# Substitutions in a nanobody against a Bacillales FeS cluster biogenesis domain-containing protein

The target is an FeS cluster biogenesis domain-containing protein from Bacillales.

Target sequence: MNIRVTPSAKEALQNVEQNQMIQLSFDRGSCDIVNTIYEMKIISKRSLQPYEKVVTVEDLEFIVDDDMEEVYDNELVIDHAAGAFVFKNHNQIFNNRVGLRYINS

Starting nanobody, numbered sequentially: EVQLVESGGGLVQPGGSLTLSCAASGSSYRLYVLAWYRQAPGKKRELVAGIDRKGRTEYADSVKGRFTISRDNAKNSVYLQMNSLRAEDTAVYYCAVKSVRVPGELHWGQGTLVTVSS

Backbone model:
Amino acid sequence: MNIRVTPSAKEALQNVEQNQMIQLSFDRGSCDIVNTIYEMKIISKRSLQPYEKVVTVEDLEFIVDDDMEEVYDNELVIDHAAGAFVFKNHNQIFNNRVGLRYINS
Amino acid sequence: EVQLVESGGGLVQPGGSLTLSCAASGSSYRLYVLAWYRQAPGKKRELVAGIDRKGRTEYADSVKGRFTISRDNAKNSVYLQMNSLRAEDTAVYYCAVKSVRVPGELHWGQGTLVTVSS
């Protein structure tokens, strides 16, 4: 999967530490399946599941899964504008208010 | 634009079974979470069942063990198998879809009436 991080998004992620990764996650919980959408989770480094891979962009490590590669057609631009993260590609903006959460475990 | 057409509703006796189906036109279900909702007279519309792209399912407590949601992306269709029907299952059933990558509201079908009566 090709991920590009704009300078604005890189700046907005500057607090991600060397021992942390960014998981691109679709799972909000089982009882709210129809309201789930991709978000970013800042997590401690961990071992990957067999269906996961790391995409490194500069000094940032992203965890993606095979579902995300199919959903975004292997291309994602992560931007930051108007106080929020943006998921887009060369043709369209998918989500201009992507959530970011820090996970303490 | 996606348009949704439900079918399979009707009158059935308690303990009976029905299969609802919902077909999309205009868009592929590939990038969608699919769901069935229902609305009984005088009540709010409630989630009955949902299914994501990977086939992970969720059910309302009131239908667990009796209802099964499934999807067929090749036919652009979602199904609800309803078994052991009860009078309290009487409602208009709605197909609903939501994009997995674009935030927004659910898209609804027209509804199909299910009446469970002896």

All structures and binding effects are computed rather than measured, and may be mistaken.

## Step 1: R53Y

By the model's reckoning, the R53Y variant binds more weakly than the starting nanobody, which remains the parent sequence. In CDR2, R53 forms salt bridges with target D67 and E70. Tyrosine cannot supply that charge, which may explain why the variant has no reliable placement.

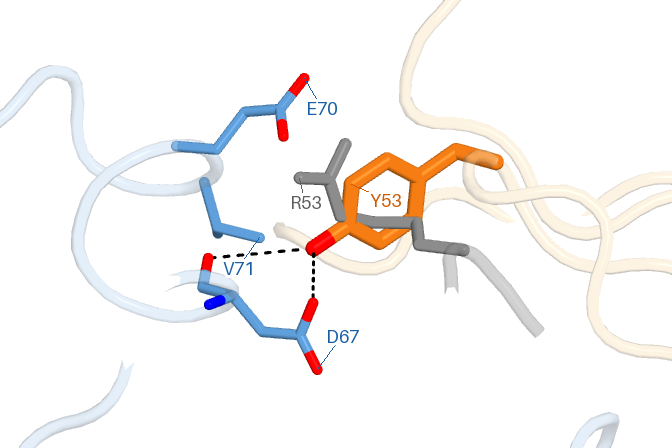
R53Y beside target D67, E70 and V71, with the old side chain gray, the new one orange and target residues blue. Throughout, dashed lines are the polar contacts of just the one model drawn; the text follows the consensus of the predictions, so the two can differ.

## Step 2: R101V

Once R101V is made, the predicted interaction is undermined. In CDR3, R101 hydrogen-bonds to the backbone of target V71 and rests against V71, Y72 and F94. The variant's position is uncertain, but valine lacks both the reach and the side-chain donor.

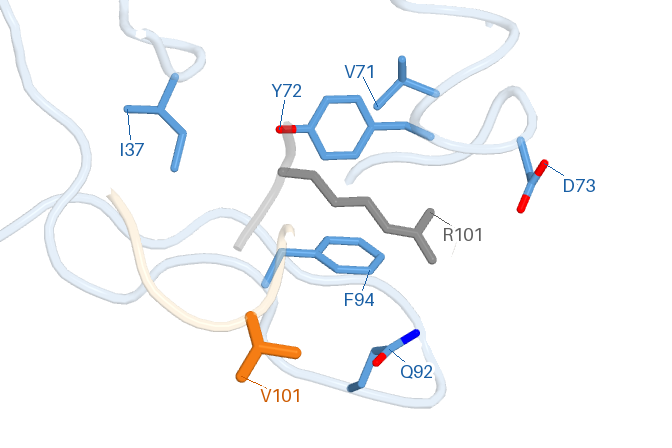
R101V, overlaid on the parent pose, near target V71, Y72 and F94.

## Step 3: E58Y and R101I

Bearing E58Y and R101I, the nanobody is expected to bind far less strongly. Besides replacing R101, this removes E58 of CDR2, which hydrogen-bonds to the target backbone at D32 and I33. No dependable complex emerges, and either substitution could contribute.

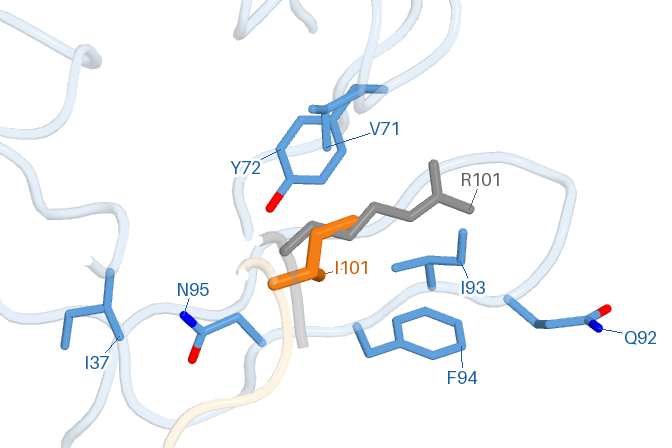
R101I near target V71, Y72 and F94.

## Step 4: V33I and R56I

The prediction for V33I with R56I is a probable gain in binding, and both enter the parent sequence. In CDR1, isoleucine keeps valine's contacts with target I33 and V34, offering more nonpolar surface. In CDR2, I56 gives up a salt bridge to target D27 and only grazes R28 and I33. Binder K98 gains a hydrogen bond to the target T36 backbone. Neither substitution can be credited alone.

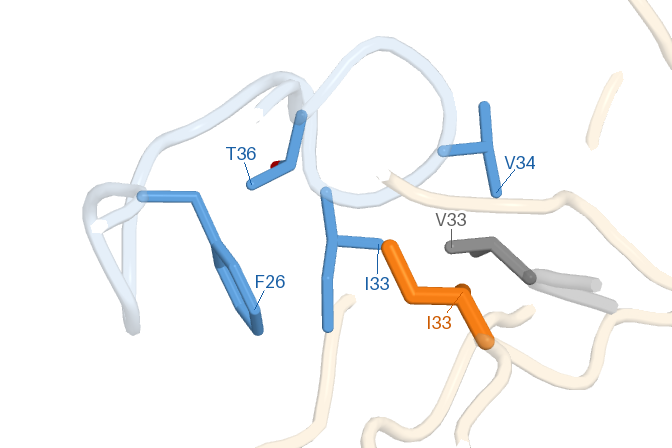
V33I beside target F26, I33, V34 and T36.

## Step 5: S99T and R101Y

Grafting S99T and R101Y onto the parent sequence greatly loosens its modelled grip. In CDR3, S99 only brushes target T36 and I37, so losing R101's contacts seems the likelier cause, although the variant cannot be placed reliably.

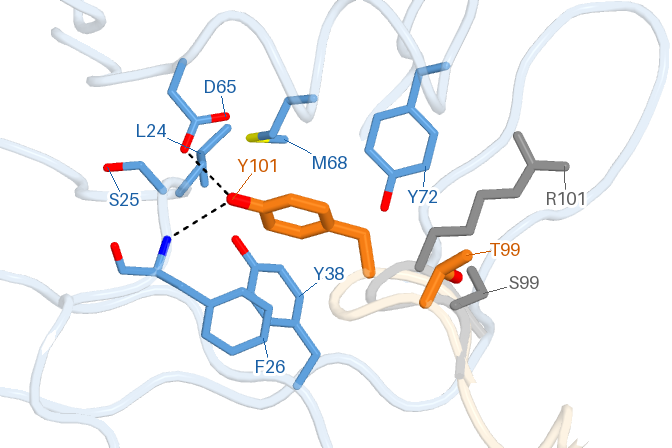
R101Y and S99T with target F26, Y38 and Y72.

## Step 6: R53H

The model rates the R53H variant a stronger binder, and it becomes the parent sequence. Histidine trades the salt bridges for packing against target F26 and a hydrogen bond to D67, while binder Y29 and Y32 gain contacts with target E70. A compact polar ring may suit this partly aromatic, partly acidic site better than arginine or the larger tyrosine.

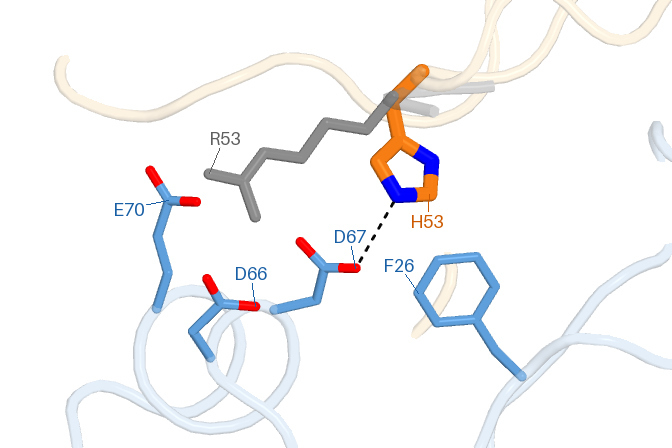
R53H beside target F26, D67 and E70.

## Step 7: P103G

With P103G in place, the computed interaction is severely weakened. In CDR3, P103 lies against target I37 and N95, whereas glycine holds no lasting contact. The nanobody shifts, and its Y29, R30 and Y32 lose contacts with target E70. Proline probably provides both packing and loop rigidity.

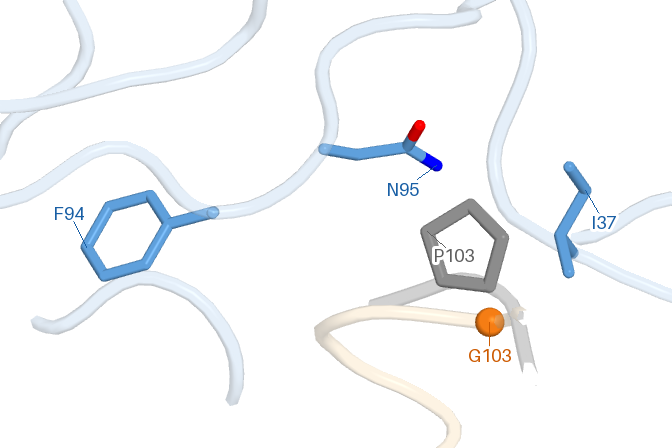
P103G near target I37, F94 and N95.

## Step 8: H53Y and R101L

Carrying H53Y and R101L, the nanobody is predicted to bind much less strongly. The pair replaces the histidine that meets target F26 and D67 and the arginine that bonds to the V71 backbone. No trustworthy pose results, and the two effects cannot be separated.

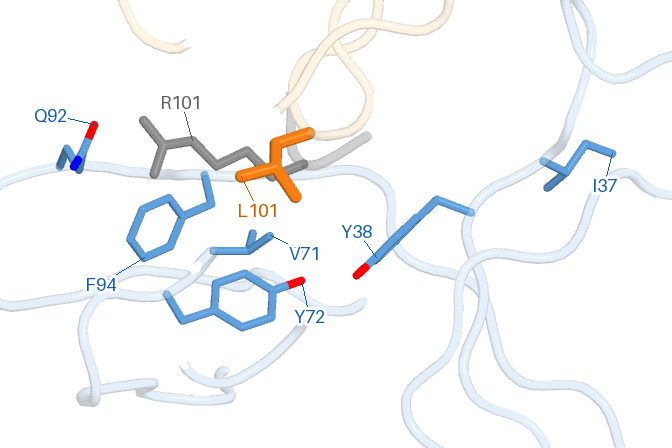
R101L near target V71, Y72 and F94.

## Step 9: R101N

The forecast for R101N is a far worse binder. The variant has no settled placement. Asparagine can donate hydrogen bonds, but is probably too short to reproduce arginine's contacts across target V71, Y72 and F94.

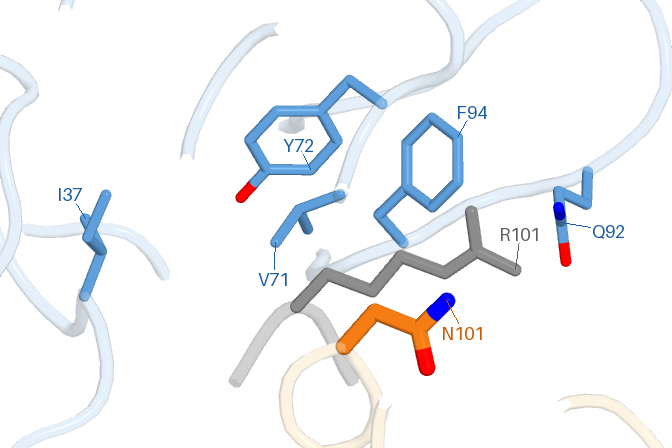
R101N near target V71, Y72 and F94.

## Step 10: V100L and R101W

Adding V100L and R101W to the parent sequence sharply loosens its predicted hold. In CDR3, V100 nestles against target F26, Y38 and V71, with a main-chain hydrogen bond to Y38. Extra bulk may crowd this site, but the geometry is uncertain and losing R101 could suffice.

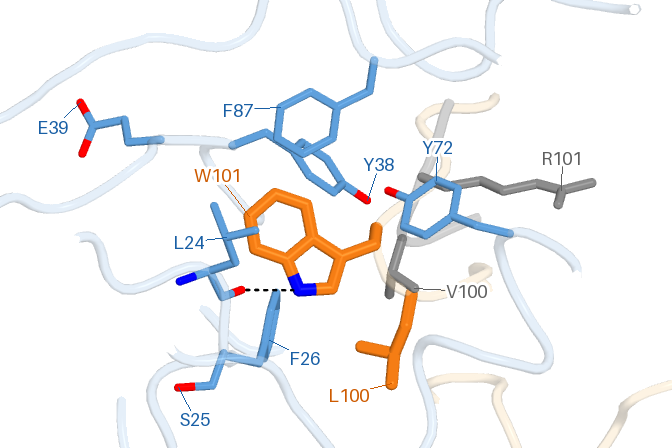
R101W and V100L with target F26, Y38 and Y72.

## Step 11: L31K

By the model's estimate, the L31K variant is a far stronger binder, and it becomes the parent sequence. In CDR1, L31 has no persistent target contact by this stage, whereas lysine lies against target V71 and forms a salt bridge with D73. Binder R30 also switches its salt bridge from target D67 to D73. Pairing with this acidic residue plausibly drives the gain.

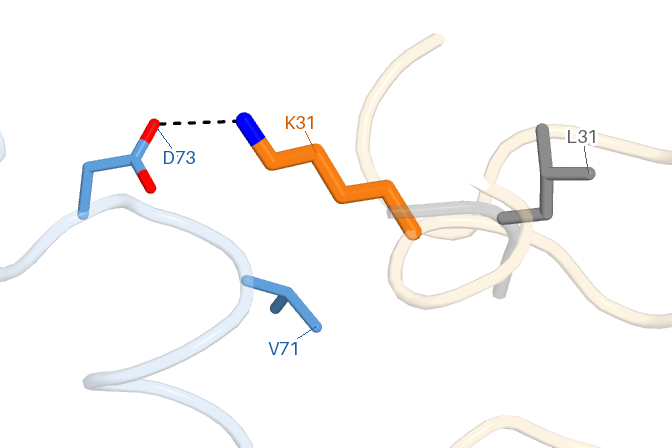
L31K beside target V71 and D73, with the previous binder overlaid on the new pose.

## Step 12: R30N and K31F

Once R30N and K31F are made, the modelled interaction is badly undermined. Both CDR1 charges that pair with target D73 disappear, and the variant finds no convincing pose. This supports a role for positive charge without isolating either position.

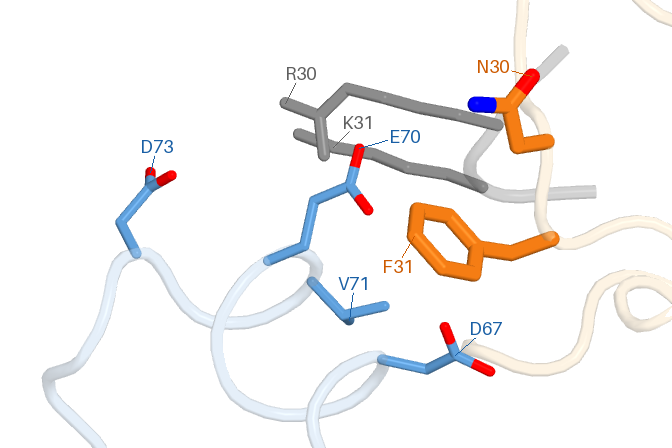
R30N and K31F near target E70, V71 and D73.

## Step 13: I33N and R101K

Bearing I33N and R101K, the nanobody is expected to bind far more weakly. Binder N33 exchanges packing against target F26, I33 and V34 for hydrogen bonds to T36 and the I33 backbone. Binder K101 still touches target Y72 and F94 and pairs with D73, but lacks the V71 backbone bond, while binder R30 loses its E70 and D73 contacts. The new polar contacts apparently fail to compensate.

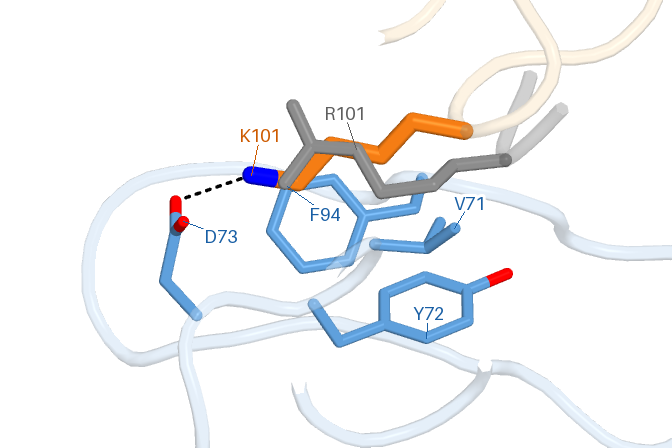
R101K beside target V71, Y72, D73 and F94.

## Step 14: G50I

G50I is predicted to give a much poorer binder. In CDR2, glycine scarcely meets target I33, and isoleucine presses against it. However, binder R30 loses its bridge to target D73, pairing with E70 instead, and binder H53 loses packing against target D67. The added bulk may displace these better contacts.

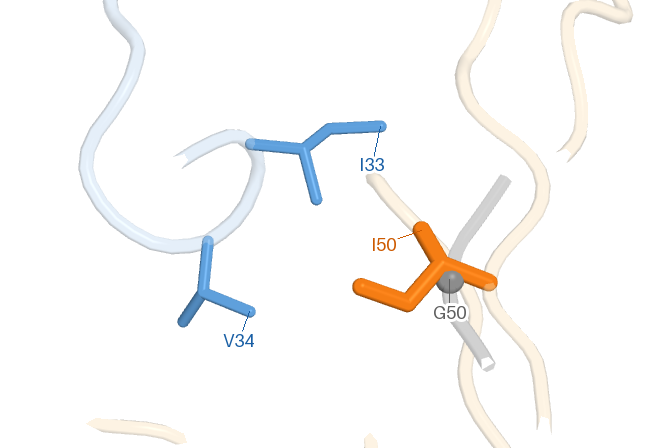
G50I beside target I33 and V34.

## Step 15: D52V and H53R

Grafting D52V and H53R onto the parent sequence greatly loosens its computed grip. In CDR2, V52 touches target I33 and T36 instead of F26 and I33. Binder R53 forms a salt bridge with target D67 but forfeits histidine's contacts with F26, Y38 and V71. Reduced coverage of these aromatic residues is a plausible cause.

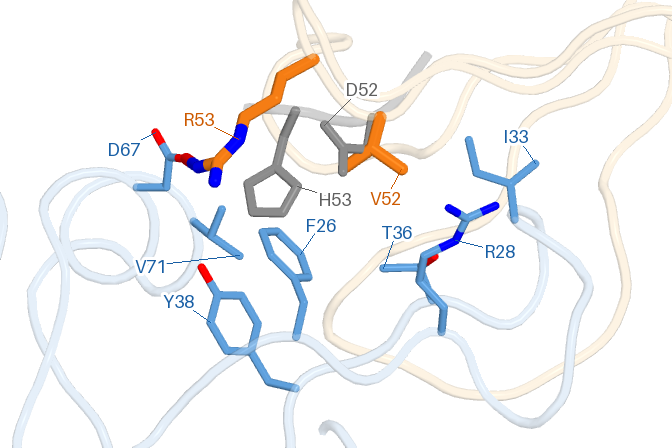
H53R and D52V among target F26, I33, Y38 and D67.

## Step 16: I33W

By the model's reckoning, the I33W variant binds far more weakly than the parent sequence. Binder I33 fits against target F26, I33 and V34. Tryptophan is presumably too large there, though no reliable structure confirms this.

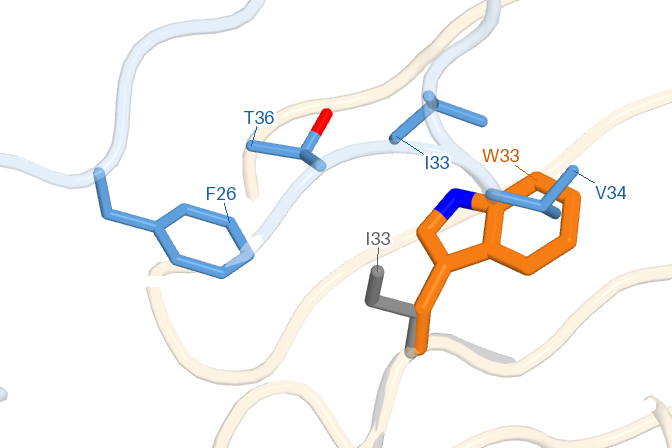
I33W, overlaid on the parent pose, near target F26, I33 and V34.

## The resulting design and the target's preferences

The best design comes from step 11. It carries L31K, V33I, R53H and R56I, and is predicted to bind far better than the start.

Final sequence: EVQLVESGGGLVQPGGSLTLSCAASGSSYRKYILAWYRQAPGKKRELVAGIDHKGITEYADSVKGRFTISRDNAKNSVYLQMNSLRAEDTAVYYCAVKSVRVPGELHWGQGTLVTVSS

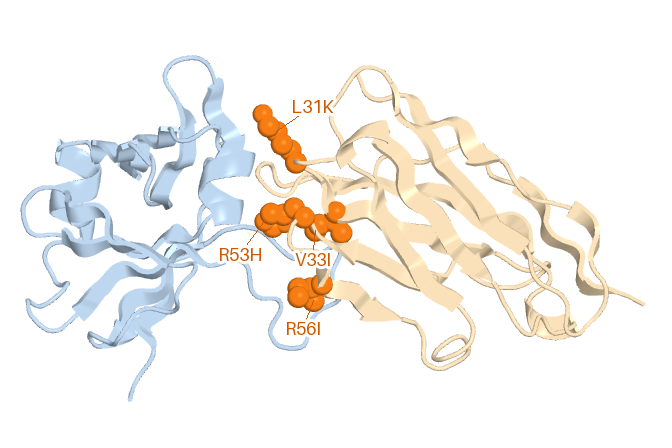
The final complex, with the target pale blue, the binder pale orange and side chains that differ from the start as orange spheres.

The predictions favor a binder that covers the target's nonpolar residues with moderately sized side chains and meets its acidic residues with positive charge. Binder I33, H53 and V100 share target F26, with I33 also covering target I33 and V34, and H53 hydrogen-bonding to target Y38. Binder R30 and K31 pair with target D73, and binder K54 with target D65 and D67.

In CDR3, the predictions favor proline at 103 and arginine at 101, which combines a bond to the target V71 backbone with packing against Y72 and F94. Every variant lacking R101 fares worse, although only valine and asparagine are tested alone. The predictions also argue against tryptophan at 33, added bulk at 50, tyrosine at 53, glycine at 103 and removing both charges at 30 and 31.